# Mutating a minibinder against a FeoA family protein

The target is a FeoA family protein from Thermosipho.

Target sequence: MTLEQVPECTKVKILSIRDSIIRNRILGLGIVPGCIVEVIRTSPLGDPRMYKVFNKMVSLRNSEAKIIEVSLIDESIPLIFASDGEYEVVELCGGRMFRRKMELLGVYVGKEISVINGNIKLNDEVINMGDGMKKKIILRRL

Starting binder sequence: SRQALLEALREVQDQWDEAADKEAAGEIVDNEEAQAIADAAEDLKDRIEEEGGDDVLDEFRRLNQ

Every structure and binding effect here is predicted from computer-built interfaces, and none is measured.

## Trial 1: L9F + A24E + F60R

In the starting binder, our first reference, Leu9 and Phe60 rest on target Pro44, Phe60 also meets target Leu45, and Ala24 grazes target Arg25 and Glu64. Is L9F + A24E + F60R likely to strengthen binding?

No, it probably weakens it greatly. No reliable bound arrangement emerges, so we can only suspect that extra bulk and charge suit this nonpolar stretch of target loop poorly.

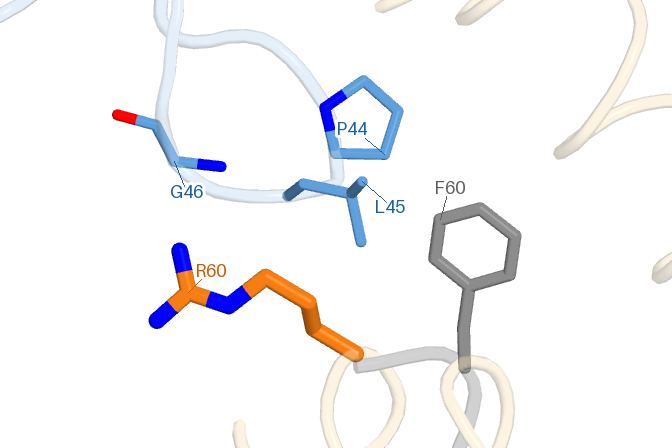
F60R is overlaid on the reference pose near target Pro44 and Leu45, with the old side chain gray, the new orange and the target blue. Only one of the repeated predictions is pictured each time, with dashes for its possible hydrogen bonds; a bond that most other predictions lack is treated as absent in the text.

## Trial 2: D17M + E42I

Binder Asp17 and Glu42 form salt bridges with target Arg61 and Arg41, respectively. Which way does binding move with D17M + E42I?

Downward, by prediction. Met17 lies against target Pro48 and Arg61, and Ile42 against target Arg41. Nonpolar contact may be a poor substitute for the charge pair at position 17, though neither mutation is tested alone.

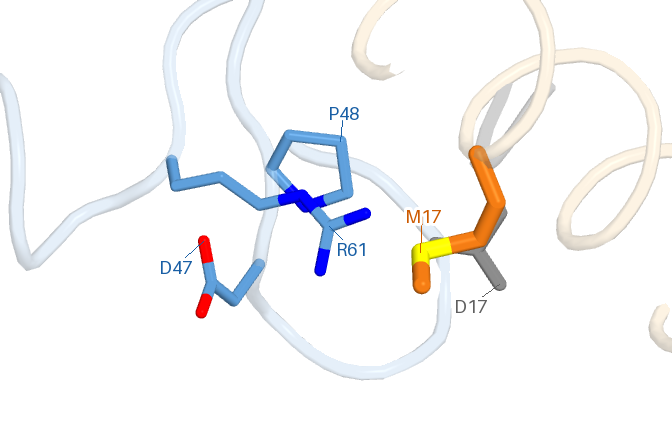
D17M is shown with target Asp47, Pro48 and Arg61.

## Trial 3: E23I + A24H

Binder Glu23 touches target Val58 and hydrogen-bonds through its backbone to target Arg25, which binder Ala24 only brushes. Does binding get better or worse with E23I + A24H?

Much worse, most likely. Ile23 keeps the backbone bond and meets target Leu29, Val58 and Ser59, while His24 bonds to target Arg25 and Glu64. Binder Glu49 leaves target Met97, but these contacts hardly explain so large a drop.

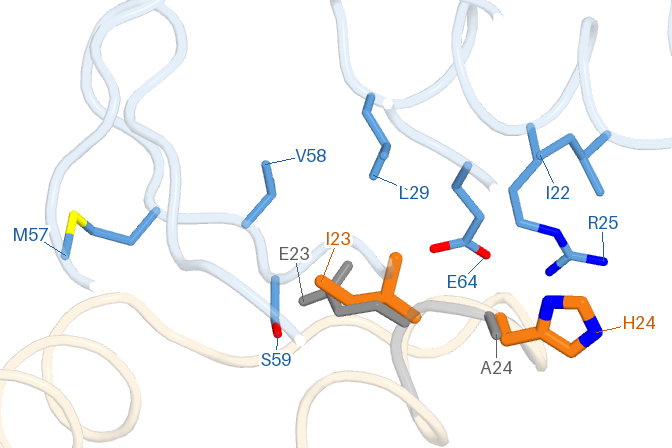
E23I + A24H is shown with target Arg25, Leu29, Val58, Ser59 and Glu64.

## Trial 4: A34L + E42R

Binder Ala34, in the second helix, sits on target Met50, and Glu42 pairs with target Arg41. Should we expect A34L + E42R to strengthen binding?

Yes, it likely does, and this variant becomes the reference. Leu34 reaches target Met57 as well as Met50, while Arg42 puts a like charge beside target Arg41. Fuller coverage of the greasy methionines plausibly outweighs that repulsion.

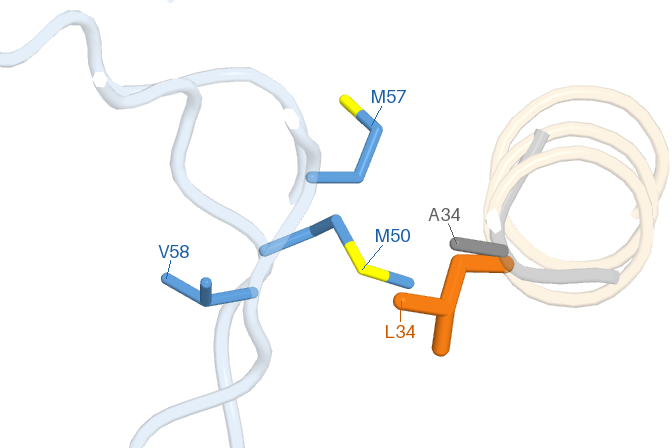
A34L is shown with target Met50, Met57 and Val58.

## Trial 5: L9Y + E49N + L57G

Binder Leu9 and Leu57 both press on target Pro44, while Glu49 skims the target from Gly95 to Phe98. In which direction does L9Y + E49N + L57G shift binding?

Sharply downward, we predict. There is no dependable pose to inspect. Tyrosine may crowd the proline, and glycine removes a nonpolar side chain and may loosen the third helix.

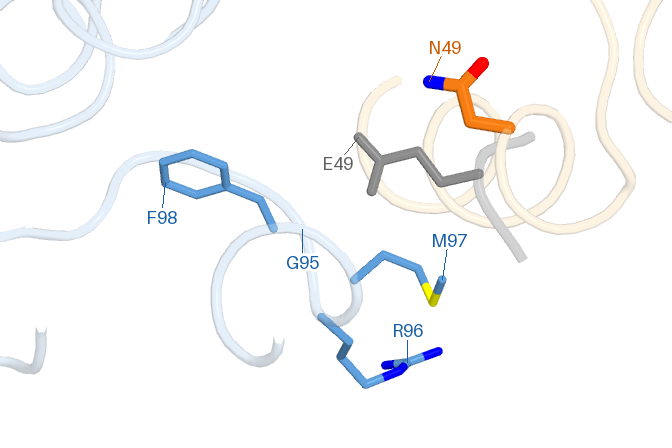
E49N is overlaid on the reference pose beside target Gly95 through Phe98.

## Trial 6: W16F + N31Q + R42G

Binder Trp16 lies across target Arg41 to Ser43 and Pro48 to Met50, and hydrogen-bonds to target Ser59. Binder Asn31 bonds to the backbone of target Met57, and Arg42 faces target Arg41. Is binding better or worse with W16F + N31Q + R42G?

Better, most likely, and all three mutations enter the reference. Phe16 gives up target Arg49 and Ser59 but reaches Pro44. Gln31 keeps its bond and adds target Lys56, while Gly42 scarcely meets target Arg41. Elsewhere, binder Asp46 engages target Arg96. A better-fitting ring and relief of repulsion may both contribute.

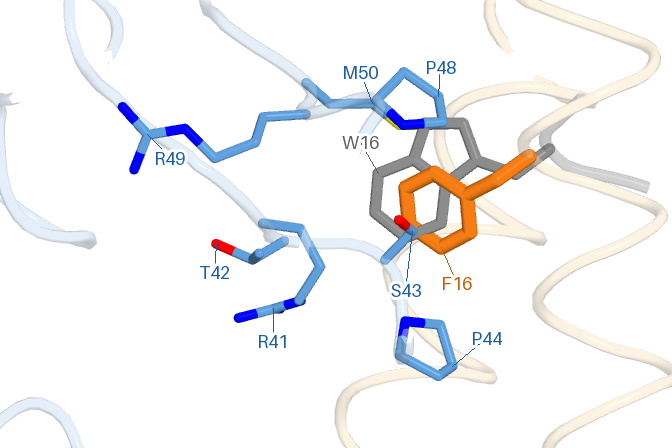
W16F is shown with target Arg41 through Pro44 and Pro48 through Met50.

## Trial 7: E23Q + R61I

Binder Glu23 now hydrogen-bonds to target Arg25 and Ser59. The binder's own Arg61 bonds to the backbone of target Pro44 and leans on Leu45 next door. Is E23Q + R61I likely to tighten binding?

No, it is probably neutral, so the reference stays. Gln23 preserves the bonds, while Ile61 keeps only the contact with target Leu45. The bond to the proline's backbone seems dispensable.

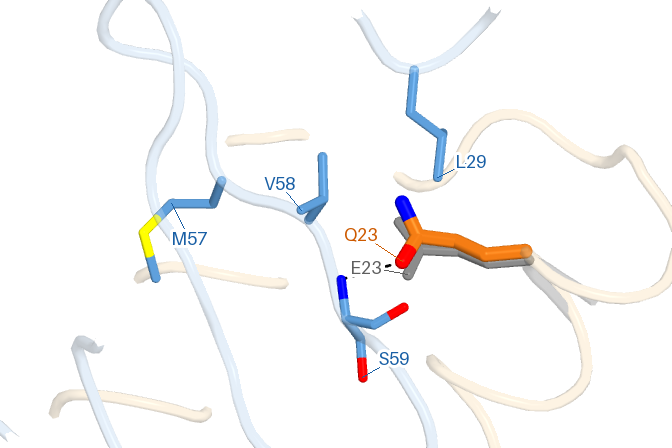
E23Q is shown with target Leu29, Val58 and Ser59.

## Trial 8: F16N + L34F + A38E

Binder Phe16 spans the target surface from Arg41 to Met50, Leu34 covers target Met50 and Met57, and Ala38 meets target Arg41. Which way does F16N + L34F + A38E take binding?

Downward, in the prediction. Phe34 adds target Val58 and Glu38 forms a salt bridge with target Arg41, but Asn16 retains only target Ser43 and Pro48. Losing the ring's broad contact may cost more than those additions repay.

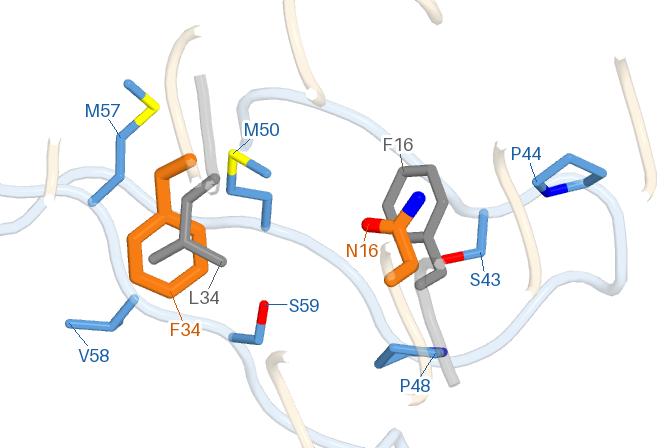
F16N + L34F is shown with target Ser43, Pro48, Met50, Met57 and Val58.

## Trial 9: Q31S + Q35V

Binder Gln31 lies along target Lys56 and Met57, and Gln35 just reaches that methionine. With Q31S + Q35V, does the predicted hold on the target tighten or loosen?

Most likely neither. Ser31 keeps only the hydrogen bond to the backbone of target Met57, while Val35 settles against that residue, perhaps replacing the lost packing.

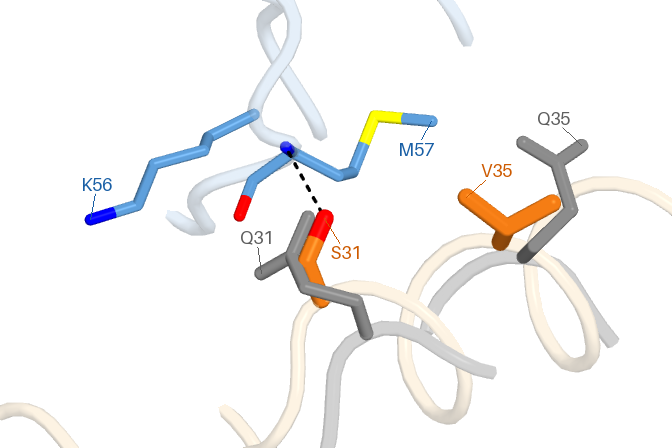
Q31S + Q35V is shown with target Lys56 and Met57.

## Trial 10: K45Y + R61I

Binder Lys45 makes a salt bridge with target Glu8, and binder Arg61 still contacts target Pro44 and Leu45. Is K45Y + R61I likely to strengthen binding?

Yes, likely, and the pair joins the reference. Tyr45 hydrogen-bonds to the backbone of target Thr42 and rests on Pro44, while Ile61 hardly reaches that loop. Binder Asp46 lets go of target Arg96. Since R61I was part of a neutral pair earlier, the tyrosine, offering both a ring and a hydroxyl, is the likelier contributor, although it is not tested alone.

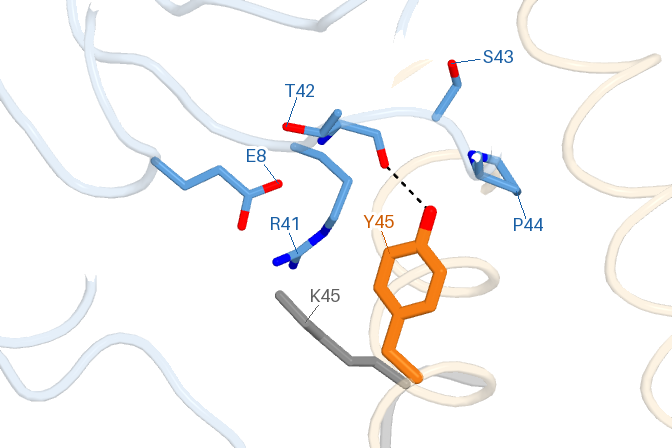
K45Y is shown with target Glu8, Thr42 and Pro44.

## Trial 11: E23Q + Q31N

Binder Glu23 and Gln31 bond to the target backbone at Ser59 and Met57, respectively. Which way does binding go with E23Q + Q31N?

No real shift is predicted. Both bonds survive, and Asn31 exchanges contact with target Lys56 for a bond to the backbone of target Asn55. Either amide length appears to serve.

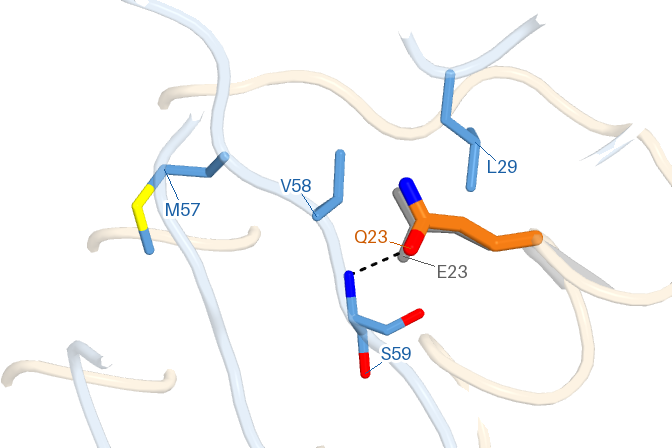
E23Q is shown beside target Met57, Val58 and Ser59.

## Trial 12: R10I + Q13P

Binder Arg10 only grazes target Leu45, whereas Gln13 hydrogen-bonds to target Ser43 and the backbone of target Leu45 and Asp47. Does binding get worse or better with R10I + Q13P?

Far worse, most likely. Ile10 makes no lasting contact, and Pro13 touches target Pro44 and Leu45 without any of those bonds. Proline cannot donate hydrogen bonds and may also distort the first helix, which could account for the loss.

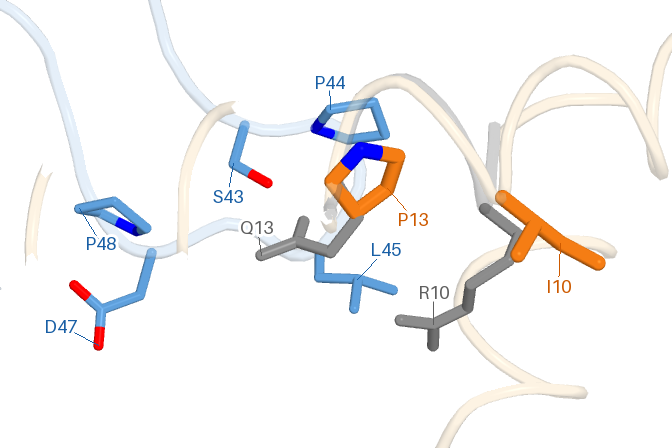
R10I + Q13P is shown with target Ser43, Pro44, Leu45 and Asp47.

## Trial 13: F16N + A20N + Q31F

Binder Phe16 and Ala20 share target Pro48, and Gln31 holds the backbone of target Met57. Can we expect F16N + A20N + Q31F to strengthen binding?

No, it probably weakens it severely, and no trustworthy pose results. The chemistry may be mismatched in both directions: polar amides replace nonpolar packing, and a ring replaces a hydrogen-bonding side chain.

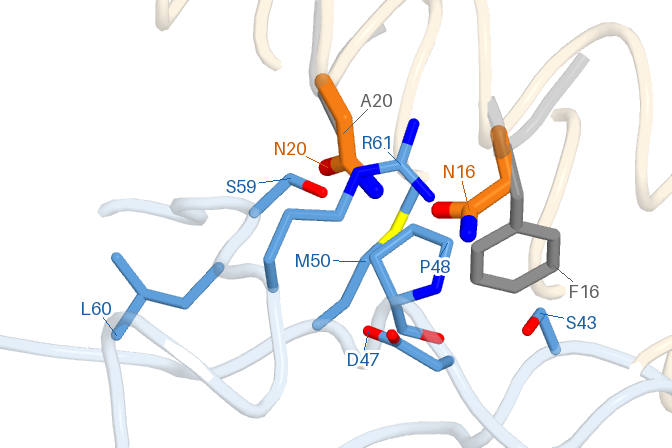
F16N + A20N is overlaid on the reference pose near target Ser43, Pro48 and Met50.

## Trial 14: E23Q + D46A

Binder Glu23 bonds to target Arg25 and Ser59, while Asp46 now merely brushes target Gly95. In which direction does E23Q + D46A move binding?

In neither, by prediction. Gln23 keeps the bonds and Ala46 has no stable partner, suggesting that neither negative charge is needed.

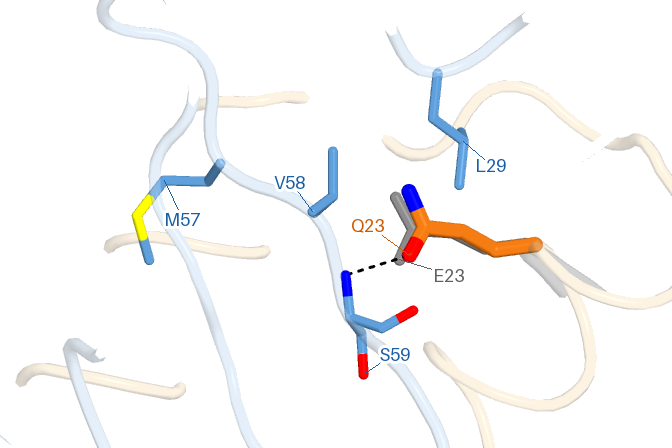
E23Q is shown near target Leu29 and Ser59.

## Trial 15: V12L + E50D

Binder Val12 touches target Pro44, and Glu50 pairs with target Arg96 while resting on Met97 beside it. Is binding better or worse with V12L + E50D?

Most likely neither. Leu12 still meets the proline, and the shorter Asp50 loses the methionine but keeps the salt bridge. Preserving each side chain's character seems sufficient.

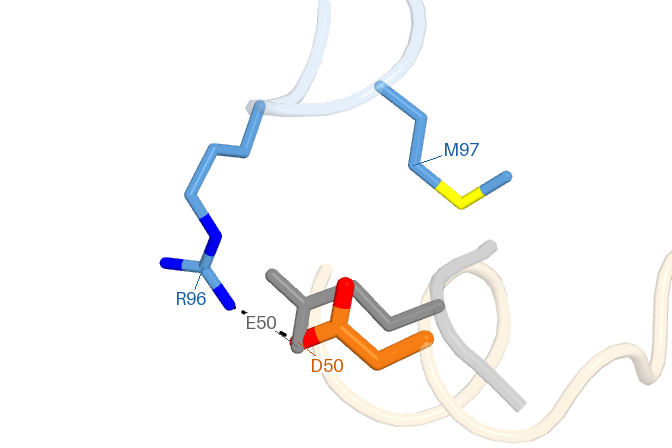
E50D is shown with target Arg96 and Met97.

## Trial 16: Q31D + E50D

Binder Gln31 contacts target Lys56 and Met57, and Glu50 contacts target Arg96 and Met97. Is Q31D + E50D likely to improve binding?

No, it is probably neutral. Asp31 reproduces the glutamine's contacts, backbone bond included, and Asp50 again pairs with target Arg96. A negative charge near the lysine brings no evident advantage.

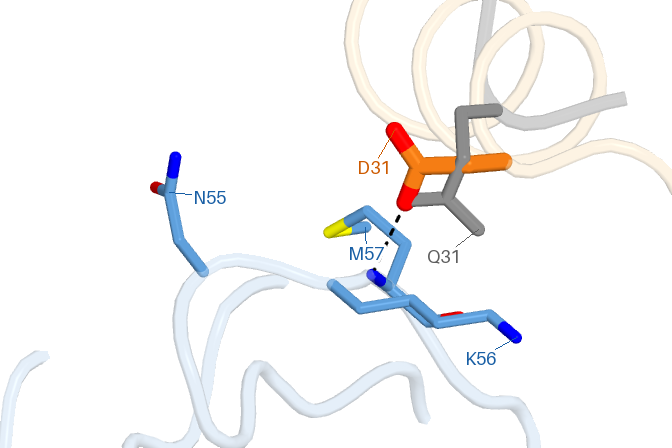
Q31D is shown with target Asn55, Lys56 and Met57.

## Trial 17: F16I + A38D + D46L

Binder Phe16 covers the target around Pro44, Pro48 and Met50, Ala38 sits against target Arg41, and Asp46 skims target Gly95. Where does F16I + A38D + D46L send binding?

Steeply downward, we predict, with no convincing complex to examine. Branched isoleucine may fail to replace a flat ring, and an acid may fit poorly at position 38. Trial 8 also changed both positions, so their effects remain entangled.

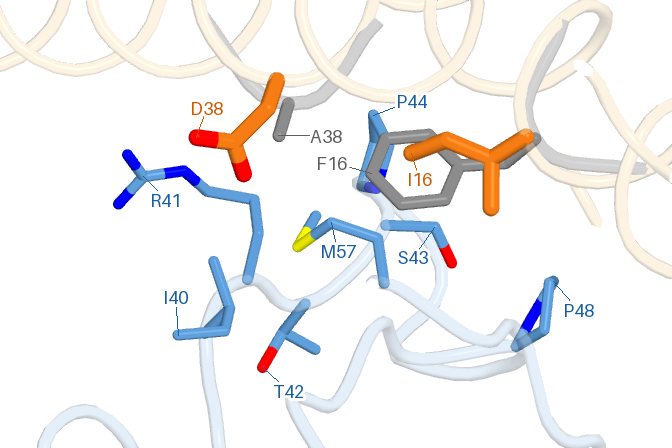
F16I + A38D is overlaid on the reference pose near target Arg41, Pro44 and Pro48.

## Trial 18: E23Q + Q31D

Binder Glu23 and Gln31 hold a target strand at Ser59 and Met57. Should we expect stronger or weaker binding from E23Q + Q31D?

Most likely neither. Asp31 slips off target Lys56, but both positions keep their bonds to the strand's backbone, which apparently matter more than where the charge sits.

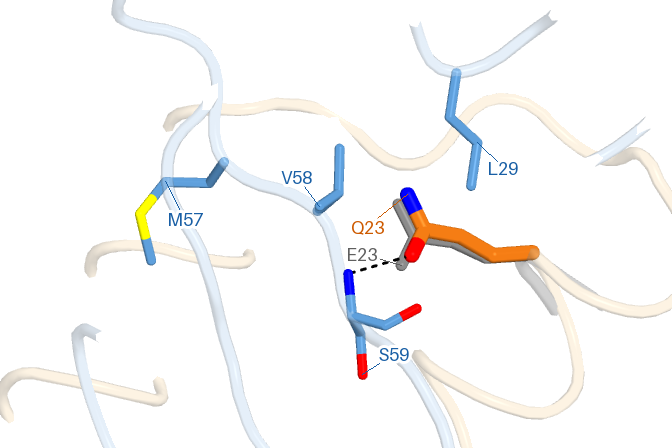
E23Q is shown with target Leu29 and Met57 through Ser59.

## Trial 19: V12I + A24G

Binder Val12 rests on target Pro44, and Ala24 lies at the fringe of target Arg25 and Glu64. Is V12I + A24G likely to strengthen binding?

No, it is probably neutral. Ile12 keeps the proline contact and Gly24 only grazes target Arg25, so little changes at the interface.

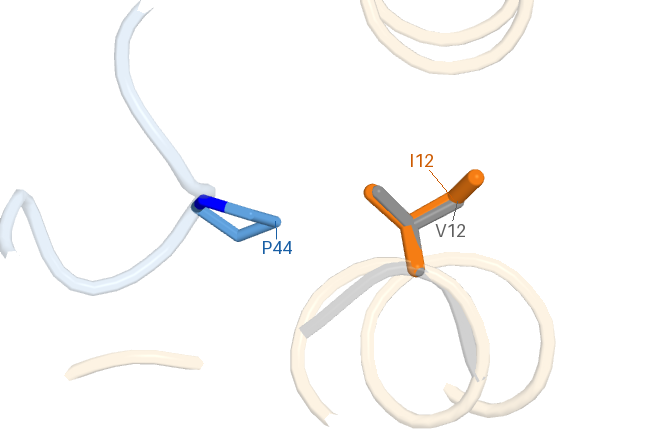
V12I is shown with target Pro44.

## What does this target want from a binder?

The best design is the reference from trial 10, carrying W16F + N31Q + A34L + E42G + K45Y + R61I. It is predicted to bind far better than the start, with a confidently modelled interface.

Final binder sequence: SRQALLEALREVQDQFDEAADKEAAGEIVDQEELQAIADAAGDLYDRIEEEGGDDVLDEFIRLNQ

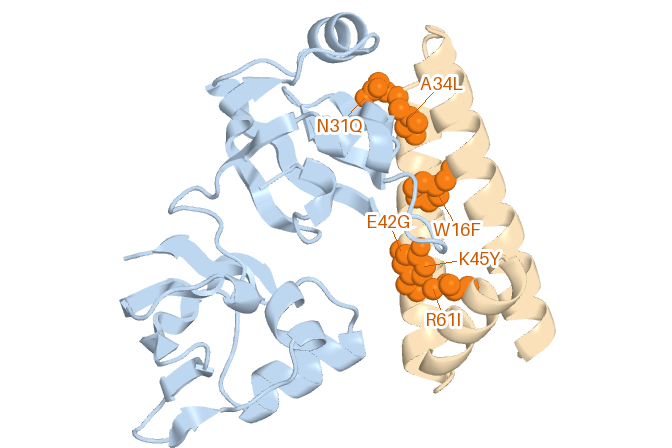
The final complex is shown with the target pale blue, the binder pale orange and side chains that differ from the start as orange spheres.

The predictions favor nonpolar cover for target Pro44 and Leu45, supplied by binder Leu9, Leu57, Phe60 and a valine, leucine or isoleucine at position 12. Around the same loop they favor binder Phe16 for broad packing, with Gln13 and Tyr45 hydrogen-bonding to the target backbone. Binder Leu34 suits target Met50 and Met57.

Along the target strand, the predictions accept varied polar side chains that keep the backbone bonds: glutamate or glutamine at binder position 23, and glutamine, asparagine, aspartate or, alongside Val35, serine at 31. The favored design also keeps acids at 17 and 21 for target Arg61 and at 50 for target Arg96, but places small residues at 38 and 42 beside target Arg41, where a salt bridge appears unnecessary.

The predictions disfavor variants that remove the ring at binder position 16, put proline at 13, enlarge 23 and 24 into bulkier shapes together, or disturb the cover of target Pro44 with an aromatic at 9, glycine at 57 or arginine at 60. These mutations all come in combinations, so each individual warning remains an inference.